# Swaps at the interface of a minibinder for a MerR-family regulator

The target is a MerR family DNA-binding transcriptional regulator from Paraburkholderia, possibly one domain of it.

Target sequence: MKIGELAARTGLTAHTIRYYERIGLIPYAVRDETGQRAYDRSVLEWIGFLGRLKTTGMPIQGMLRYAQLRAAGKATERERGELLAAHREAVRAQVAELQACLLVLDNKIEGYSHAMQRNENARNDKSDQRLPAGKPSRKRQAHALGD

Starting minibinder: SKEEEILKELEEIIKQLEELQKKASGNPIEDKIIENLIKYFKLQAEIVKLDMEADKTIDKSDNDEAPHKIQKKIDKVFEQQRKILKKIAKLLKQ

Structure prediction before any mutation:
């Protein structure tokens, strides 16, 4: 497959894929008959994994370390596991903070829903016609986090 | 594109948070948390824009310096996000 298809399938930019190649996160691509980079399925799967590490905020040096350990084979399996576990715990802490922020948002939104309900009740005293009910709206829309 | 859809969702979240921030509140800690959430999502949108910028600068051959510059910017923006989450964690403990 070509770099454009690889980018689309991994969710990375083609720019990032070329950078990964240059810095050693992935091996240099084989050039096809037209001089274009050609990538196989193993590179697709590997980049997909790196993309998840990047999306969760692992800096490039951490991903380079993991790539170096992976290239060294089964002997580094324990160290690779420890590196990923440390990253997982950092991400868990960030998720916990964002979940706590959801509770803050829910409390503030609920407070405004109660204030809106009181205001609508006061306005109903001035109008004989039935108004649309001031129901609480749905909570927040889905987050854009987590590609 | 997928990136454009994500960017639109982020901009809508930011808009809703900014509207929520303008409303009266009796809790200044909650207001500070919302302020930092807005900063967090603005930084997330910047990361998406940097990824889209990288796509626009792609060429048909190896390019020497542009990948390093854009990736360094992305890493710095993630670092800024982590600092914001640490500040939120401190506010949540109050």
């Amino acid at each position: 497959m070509k770099i454009g298809e690889l980018a689309a399938r991994t969710g990375l930019t083609a720019h990032t894929i070329r950078y990964y190649e240059r810095i050693g996160l992935i091996p240099y691509a084989v050039r096809d008959e037209t001089g274009q980079r050609a990538y196989d399925r193993s590179v697709l799967e590997w980049i997909g994994f790196l993309g998840r590490l990047k999306t969760t905020g692992m800096p490039i040096q951490g991903m380079l370390r993991y790539a170096q350990l992976r290239a060294a084979g089964k002997a580094t399996e324990r160290e690779r596991g420890e590196l990923l576990a440390a990253h997982r715990e950092a991400v868990r802490a960030q998720v916990a903070e964002l979940q706590a922020c959801l509770l803050v948002l829910d409390n503030k939104i609920e407070g405004y829903s109660h204030a809106m309900q009181r205001n609508e009740n006061a306005r109903n005293d001035k109008s004989d016609q039935r108004l649309p009910a001031g129901k609480p709206s749905r909570k927040r829309q889905a987050h854009a986090l987590g590609d | 594109s997928k990136e454009e859809e994500i960017l639109k969702e982020l901009e809508e979240i930011i808009k809703q948070l900014e509207e929520l921030q303008k409303k009266a509140s009796g809790n200044p800690i909650e207001d500070k948390i919302i302020e930092n959430l807005i900063k967090y999502f603005k930084l997330q949108a910047e990361i998406v824009k940097l990824d889209m910028e990288a796509d626009k600068t792609i060429d048909k051959s190896d390019n020497d310096e542009a990948p390093h510059k854009i990736q360094k910017k992305i890493d710095k923006v993630f670092e800024q996000q982590r600092k914001i989450l640490k500040k939120i964690a401190k506010l949540l403990k109050q």

Nothing here was measured: the structures are models, and every effect reported is judged by how a structure prediction model scored the interface.

## Trial 1: D51E and D62S

The starting design was the first current lead. With D51E and D62S together, predicted affinity showed no real change, so the lead stayed as it was. D51, on the binder's helix 2, had formed a salt bridge with the target's K54; E51 still lay against K54, but without the salt bridge. D62, in the loop before helix 3, had only grazed the target's R22, and S62 lost even that. Elsewhere, the binder's D59 picked up the target's H15. Glutamate keeps the negative charge beside K54, which may be why so little changed.

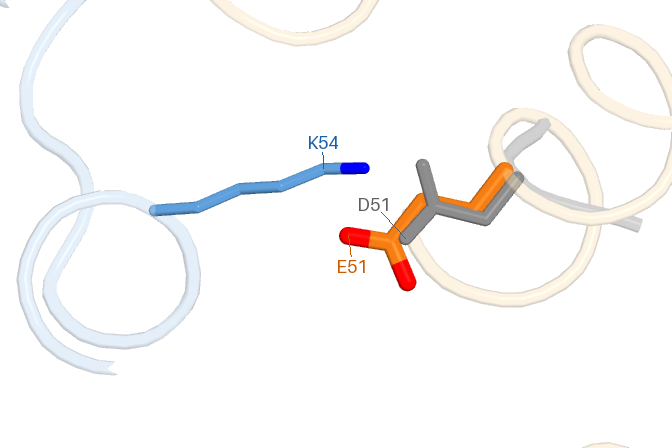
D51E beside the target's K54, with the old side chain gray, the new one orange and the target blue, the old binder being laid onto the new pose. These views use one predicted model apiece and draw its polar contacts as dashes; the discussion ignores those that don't recur across predictions.

## Trial 2: K23L and D51W

This pair outperformed the starting design in silico and became the current lead. K23 sits in the loop between helices 1 and 2, where it lay against the target's Y112. L23 kept that contact, and its backbone gained an H-bond to K108. At position 51, tryptophan gave up the salt bridge with K54 and rested on K54 and T55 instead. The whole pose also shifted, so the gain can't be assigned to either swap. A plausible inference is that uncharged, apolar leucine suits the ring of Y112 better than lysine does.

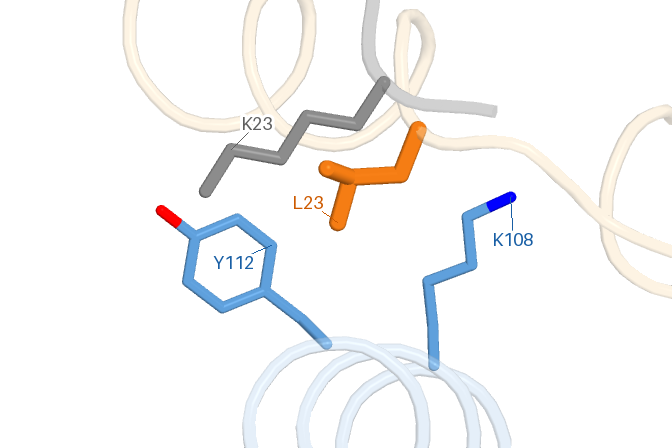
K23L with the target's K108 and Y112.

## Trial 3: L23Q and D75I

Predicted affinity decreased sharply with these two swaps, and the trial 2 design remained the lead. In that lead, L23 touched Y112 and made its backbone H-bond to K108. D75, on helix 3, lay against the target's P59, and its side chain H-bonded to the backbone of I60. With Q23 and I75 the model no longer settled on a trustworthy placement, so there are no new contacts to compare. Isoleucine's side chain cannot H-bond, which may have cost the hold on I60, but the glutamine could be equally to blame.

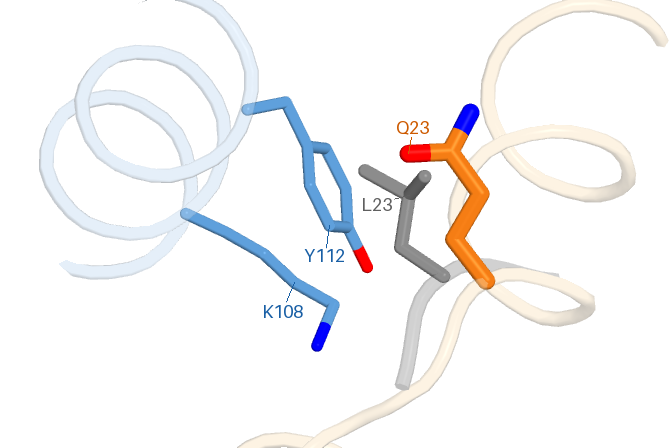
L23Q with the target's K108 and Y112.

## Trial 4: H68A and L92H

Here the predicted affinity increased, and the double variant became the current lead. H68, near the start of helix 3, had lightly touched the target's Y19 and Q61; A68 kept only a faint contact with Y19. Near the far end of the same helix, L92 had rested on A100. H92 stayed there and added an H-bond to the target's E97. Around them, the binder's E30 gained an H-bond to N107, while L85 and I88 reached E97 and A89 left it. Histidine can H-bond to an acidic residue and leucine cannot, so L92H is a reasonable suspect for the gain, though H68A came with it.

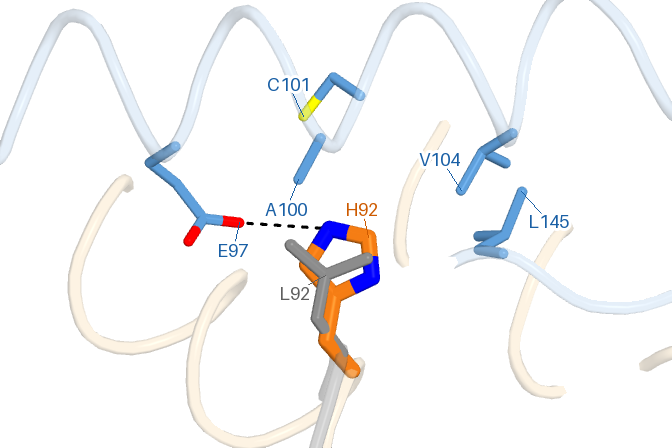
L92H with the target's E97, A100, C101, V104 and L145.

## Trial 5: E30Y and I88H

The pair underperformed the current lead in silico by a wide margin and was not carried forward. E30, on helix 2, touched the target's V104 and H-bonded to N107; Y30 kept V104 but lost the H-bond. I88, on helix 3, lay against E97 and C101, and H88 still did. One lost H-bond hardly accounts for so large a fall. Placing a polar ring where an apolar side chain had met C101 may have contributed, but the contacts don't settle it.

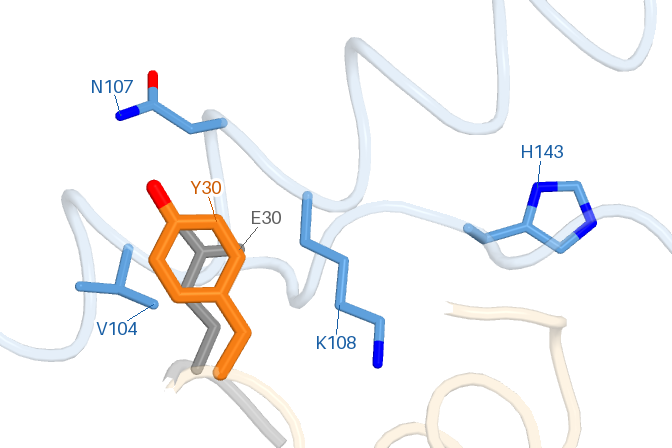
E30Y with the target's V104, N107, K108 and H143.

## Trial 6: L23F and I33H

Again predicted affinity dropped heavily, leaving the trial 4 design in the lead. F23 held on to Y112 and even regained the backbone H-bond to K108, which L23 lacked in this lead. I33, on helix 2, had touched the target's V104, and H33 did too. The losses lay elsewhere on the binder: E30's H-bond to N107, L37's contact with L105 and L85's contact with E97, against one new contact from A89 to E97. Polar histidine may suit apolar V104 less well than isoleucine, but the larger F23 could also have disturbed the fit.

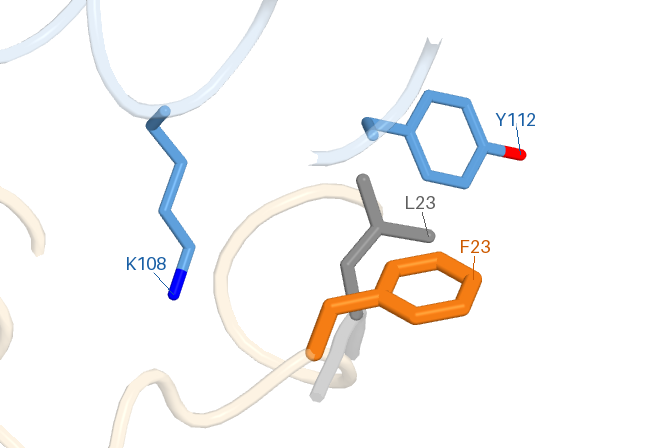
L23F with the target's K108 and Y112.

## Trial 7: A66I and A68D

In silico, this variant underperformed the lead, which did not change. Both positions are near the start of helix 3. A66 had no lasting contact with the target, and neither did I66. A68 had only brushed Y19, whereas D68 formed an H-bond with it. On contacts alone this looks like a gain, so they don't explain the predicted loss.

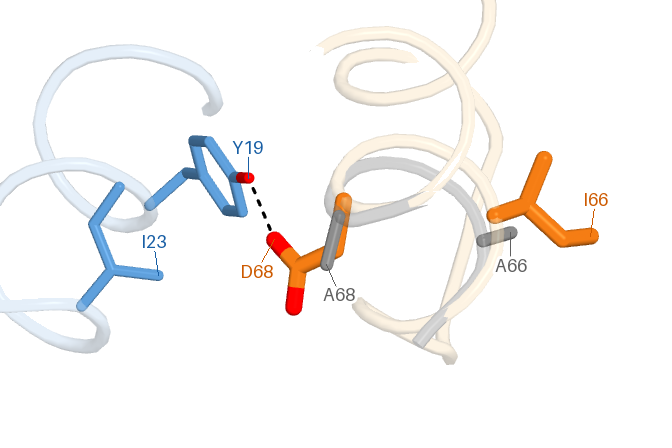
A68D and A66I with the target's Y19 and I23.

## Trial 8: F78Q and H92L

Predicted affinity decreased by a large margin, and the lead stayed put. F78, in the middle of helix 3, lay against the target's G57, as did Q78. H92L undid the earlier swap: L92 still touched A100 but lost the H-bond to E97. The binder's E30 also lost its H-bond to N107 and I88 its contact with E97, while A89 gained one there. The lost H-bond from position 92 fits the drop, but polar glutamine replacing an apolar ring may matter as much.

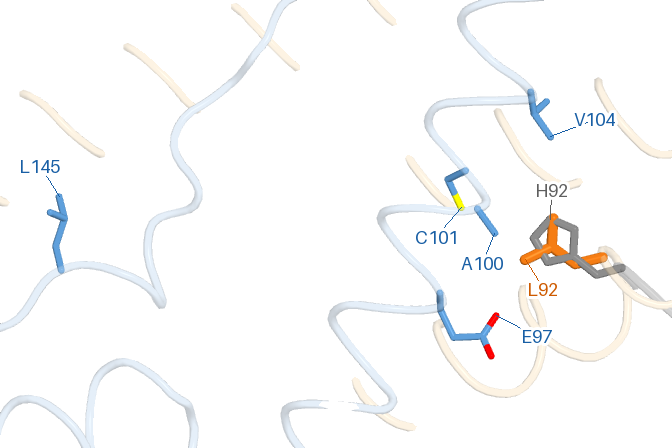
H92L with the target's E97, A100, C101, V104 and L145.

## Trial 9: A54L and F78L

Together these swaps outperformed the trial 4 design in silico, and the result became the current lead. Position 54, on helix 2, had no lasting target contact with either residue. L78 kept F78's contact with G57 and added P59. Other binder residues moved too: Y40 gained an H-bond to Q94, Q71 gained one to Y19, and W51 traded T55 for I60, while I88 let go of C101. Leucine is smaller than phenylalanine yet still apolar, which may suit the loop at G57 and P59. What A54L contributed can't be read from the contacts.

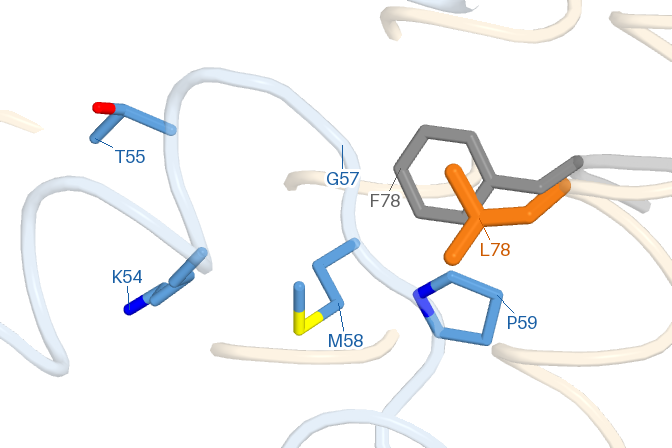
F78L with the target's K54, T55, G57, M58 and P59.

## Trial 10: E30D and D59N

Predicted affinity was about level with the current lead, which was kept. D30 still touched V104 but lost the H-bond to N107, in keeping with its shorter side chain. D59, near the end of helix 2, had touched and H-bonded to the target's T13. N59 did the same and added an H-bond to T16. The loss and the gain may have offset each other.

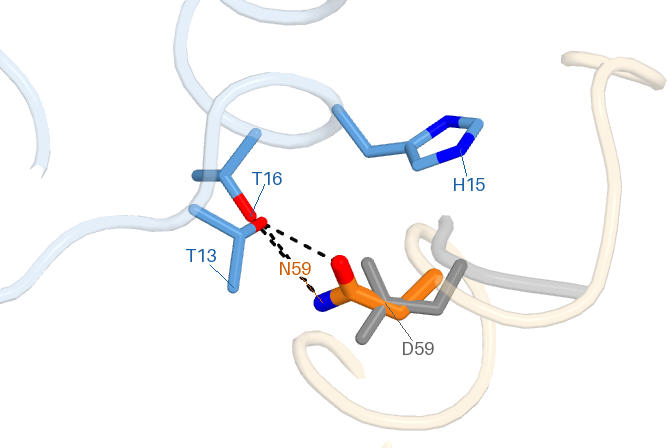
D59N with the target's T13, H15 and T16.

## Trial 11: S61T and P67A

These two left the predicted affinity essentially where it was, and the trial 9 design stayed in the lead. Position 61, in the loop between helices 2 and 3, made no lasting target contact before or after. P67, early in helix 3, lay against Y19, and A67 did as well. The binder's D62 gained a salt bridge with R22, without a visible benefit. Both proline and alanine are small and apolar, which may be all Y19 needs here.

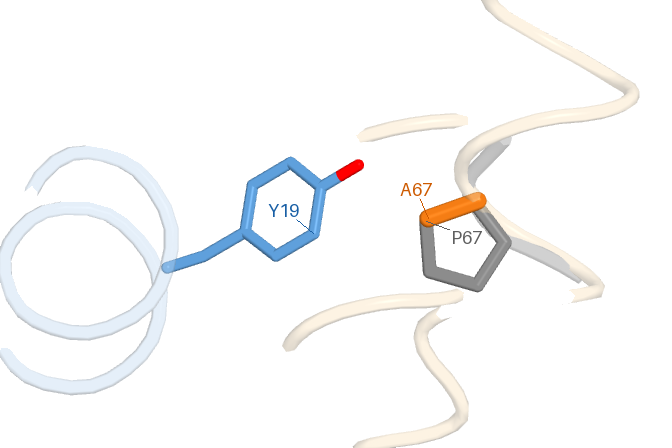
P67A with the target's Y19.

## Trial 12: L20I and D59N

No clear change in predicted affinity followed, and the lead was not replaced. L20, on helix 1, rested on the target's K108; I20 did too and also reached L105. N59 again H-bonded to both T13 and T16. The binder's D55 gained an H-bond to T16, while L37 lost its contact with L105. Leucine and isoleucine are equally large and apolar, so a near-even result is unsurprising.

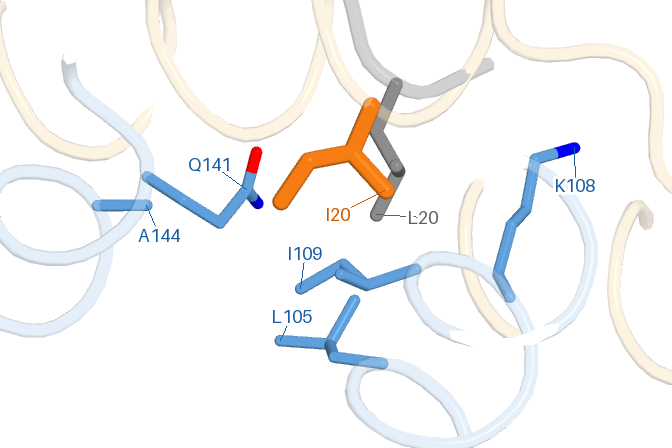
L20I with the target's L105, K108, I109, Q141 and A144.

## Trial 13: W51M and P67F

The variant fell far behind the lead in silico and was dropped. W51 had covered the target's K54 and I60, and P67 had lain against Y19. With M51 and F67, the model gave no placement firm enough to read contacts from. Methionine lacks tryptophan's broad aromatic surface and phenylalanine is much bulkier than proline; either could be responsible, and the pair doesn't separate them.

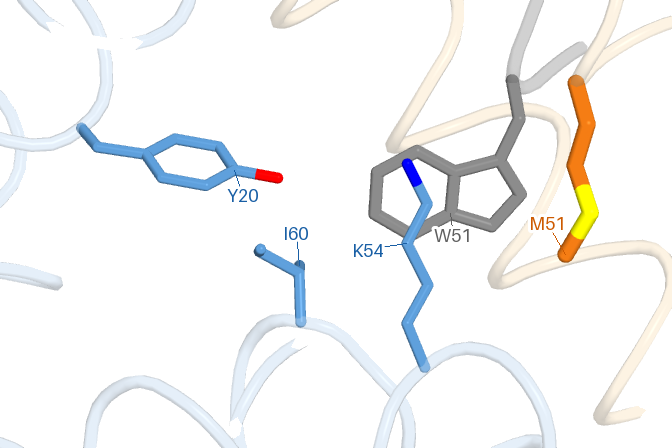
W51M with the target's Y20, K54 and I60.

## Trial 14: E30H and L85V

Predicted affinity held roughly steady, with no change of lead. H30 touched V104 and N107 but no longer H-bonded to N107. L85, on helix 3, lay against the target's Q94 and E97, and V85 kept both. Nearby, A89 gained a contact with E97 as I88 lost one. Valine is apolar like leucine and only slightly smaller, which may be why it was tolerated.

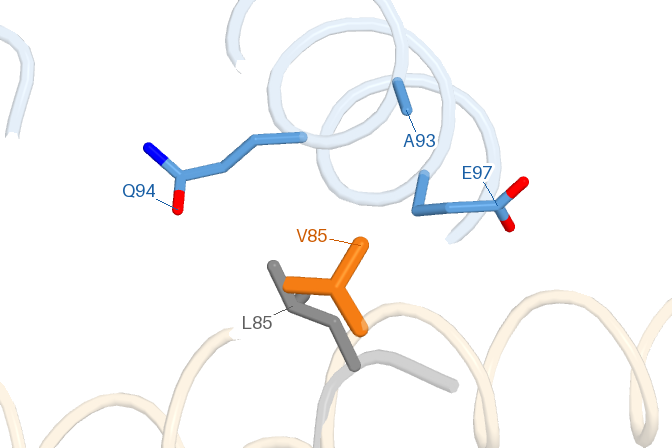
L85V with the target's A93, Q94 and E97.

## Trial 15: E3D and R82L

This design came out about even with the lead in silico, so nothing was carried forward. E3, near the start of helix 1, only skimmed the target's K54, and D3 did the same with the same charge. R82, on helix 3, had no lasting target contact in the lead, and L82 had none either. With so little at stake at either position, a flat result makes sense.

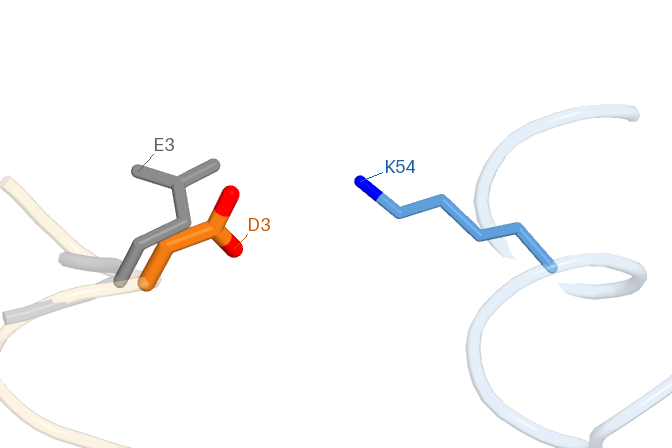
E3D with the target's K54.

## Trial 16: E30D and D75L

Predicted affinity decreased, and the trial 9 design remained the lead. D30 kept V104 and lost the H-bond to N107, as before. D75 had touched P59 and I60, with its side chain H-bonded to the backbone of I60 and Q61; L75 kept only P59. W51 swapped I60 for T55, and Q71 lost its contact and H-bond with Y19. Since E30D had been neutral alongside D59N, suspicion falls on D75L, whose side chain cannot H-bond, but it was not tested alone.

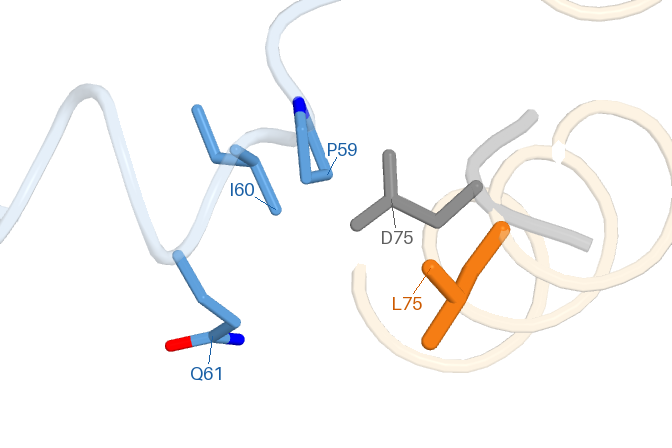
D75L with the target's P59, I60 and Q61.

## The best design

The trial 9 design was the overall best, with a predicted affinity far above the starting design's. It carries K23L, D51W, A54L, H68A, F78L and L92H.

Final sequence: SKEEEILKELEEIIKQLEELQKLASGNPIEDKIIENLIKYFKLQAEIVKLWMELDKTIDKSDNDEAPAKIQKKIDKVLEQQRKILKKIAKLHKQ

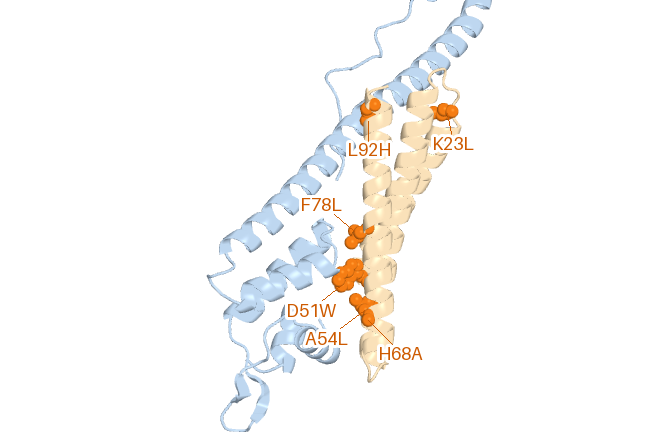
The whole final complex, with the target pale blue, the binder pale orange and the side chains that differ from the start as orange spheres.

## What this target wants from a binder

The predictions favor an apolar stripe along the binder facing the target's V104, L105 and Y112. Leucine did best at 23: lysine, glutamine and phenylalanine all belonged to weaker designs. Position 20 accepted isoleucine as well as leucine. Histidine at 33 or 88 appeared only in pairs that fell far, so apolar residues look safer there.

Around the target's K54 to Q61, the favored set is tryptophan at 51, leucine at 78 and aspartate at 75, whose side chain holds the backbone of I60 and Q61. Both apolar replacements at 75 came with losses. Near E97, histidine at 92 is favored over leucine in both directions tested, though always with a partner swap.

Other positions look forgiving: 30 took aspartate or histidine, 59 asparagine, 67 alanine and 85 valine, all without clear change. Bulk is the risk to avoid, since tyrosine at 30 and phenylalanine at 67 both came in pairs that fell far. Nor is an added contact a promise of improvement: A68D gained an H-bond to Y19 in a variant predicted to be weaker. Because every trial paired two swaps, these are leanings to test singly, not settled rules.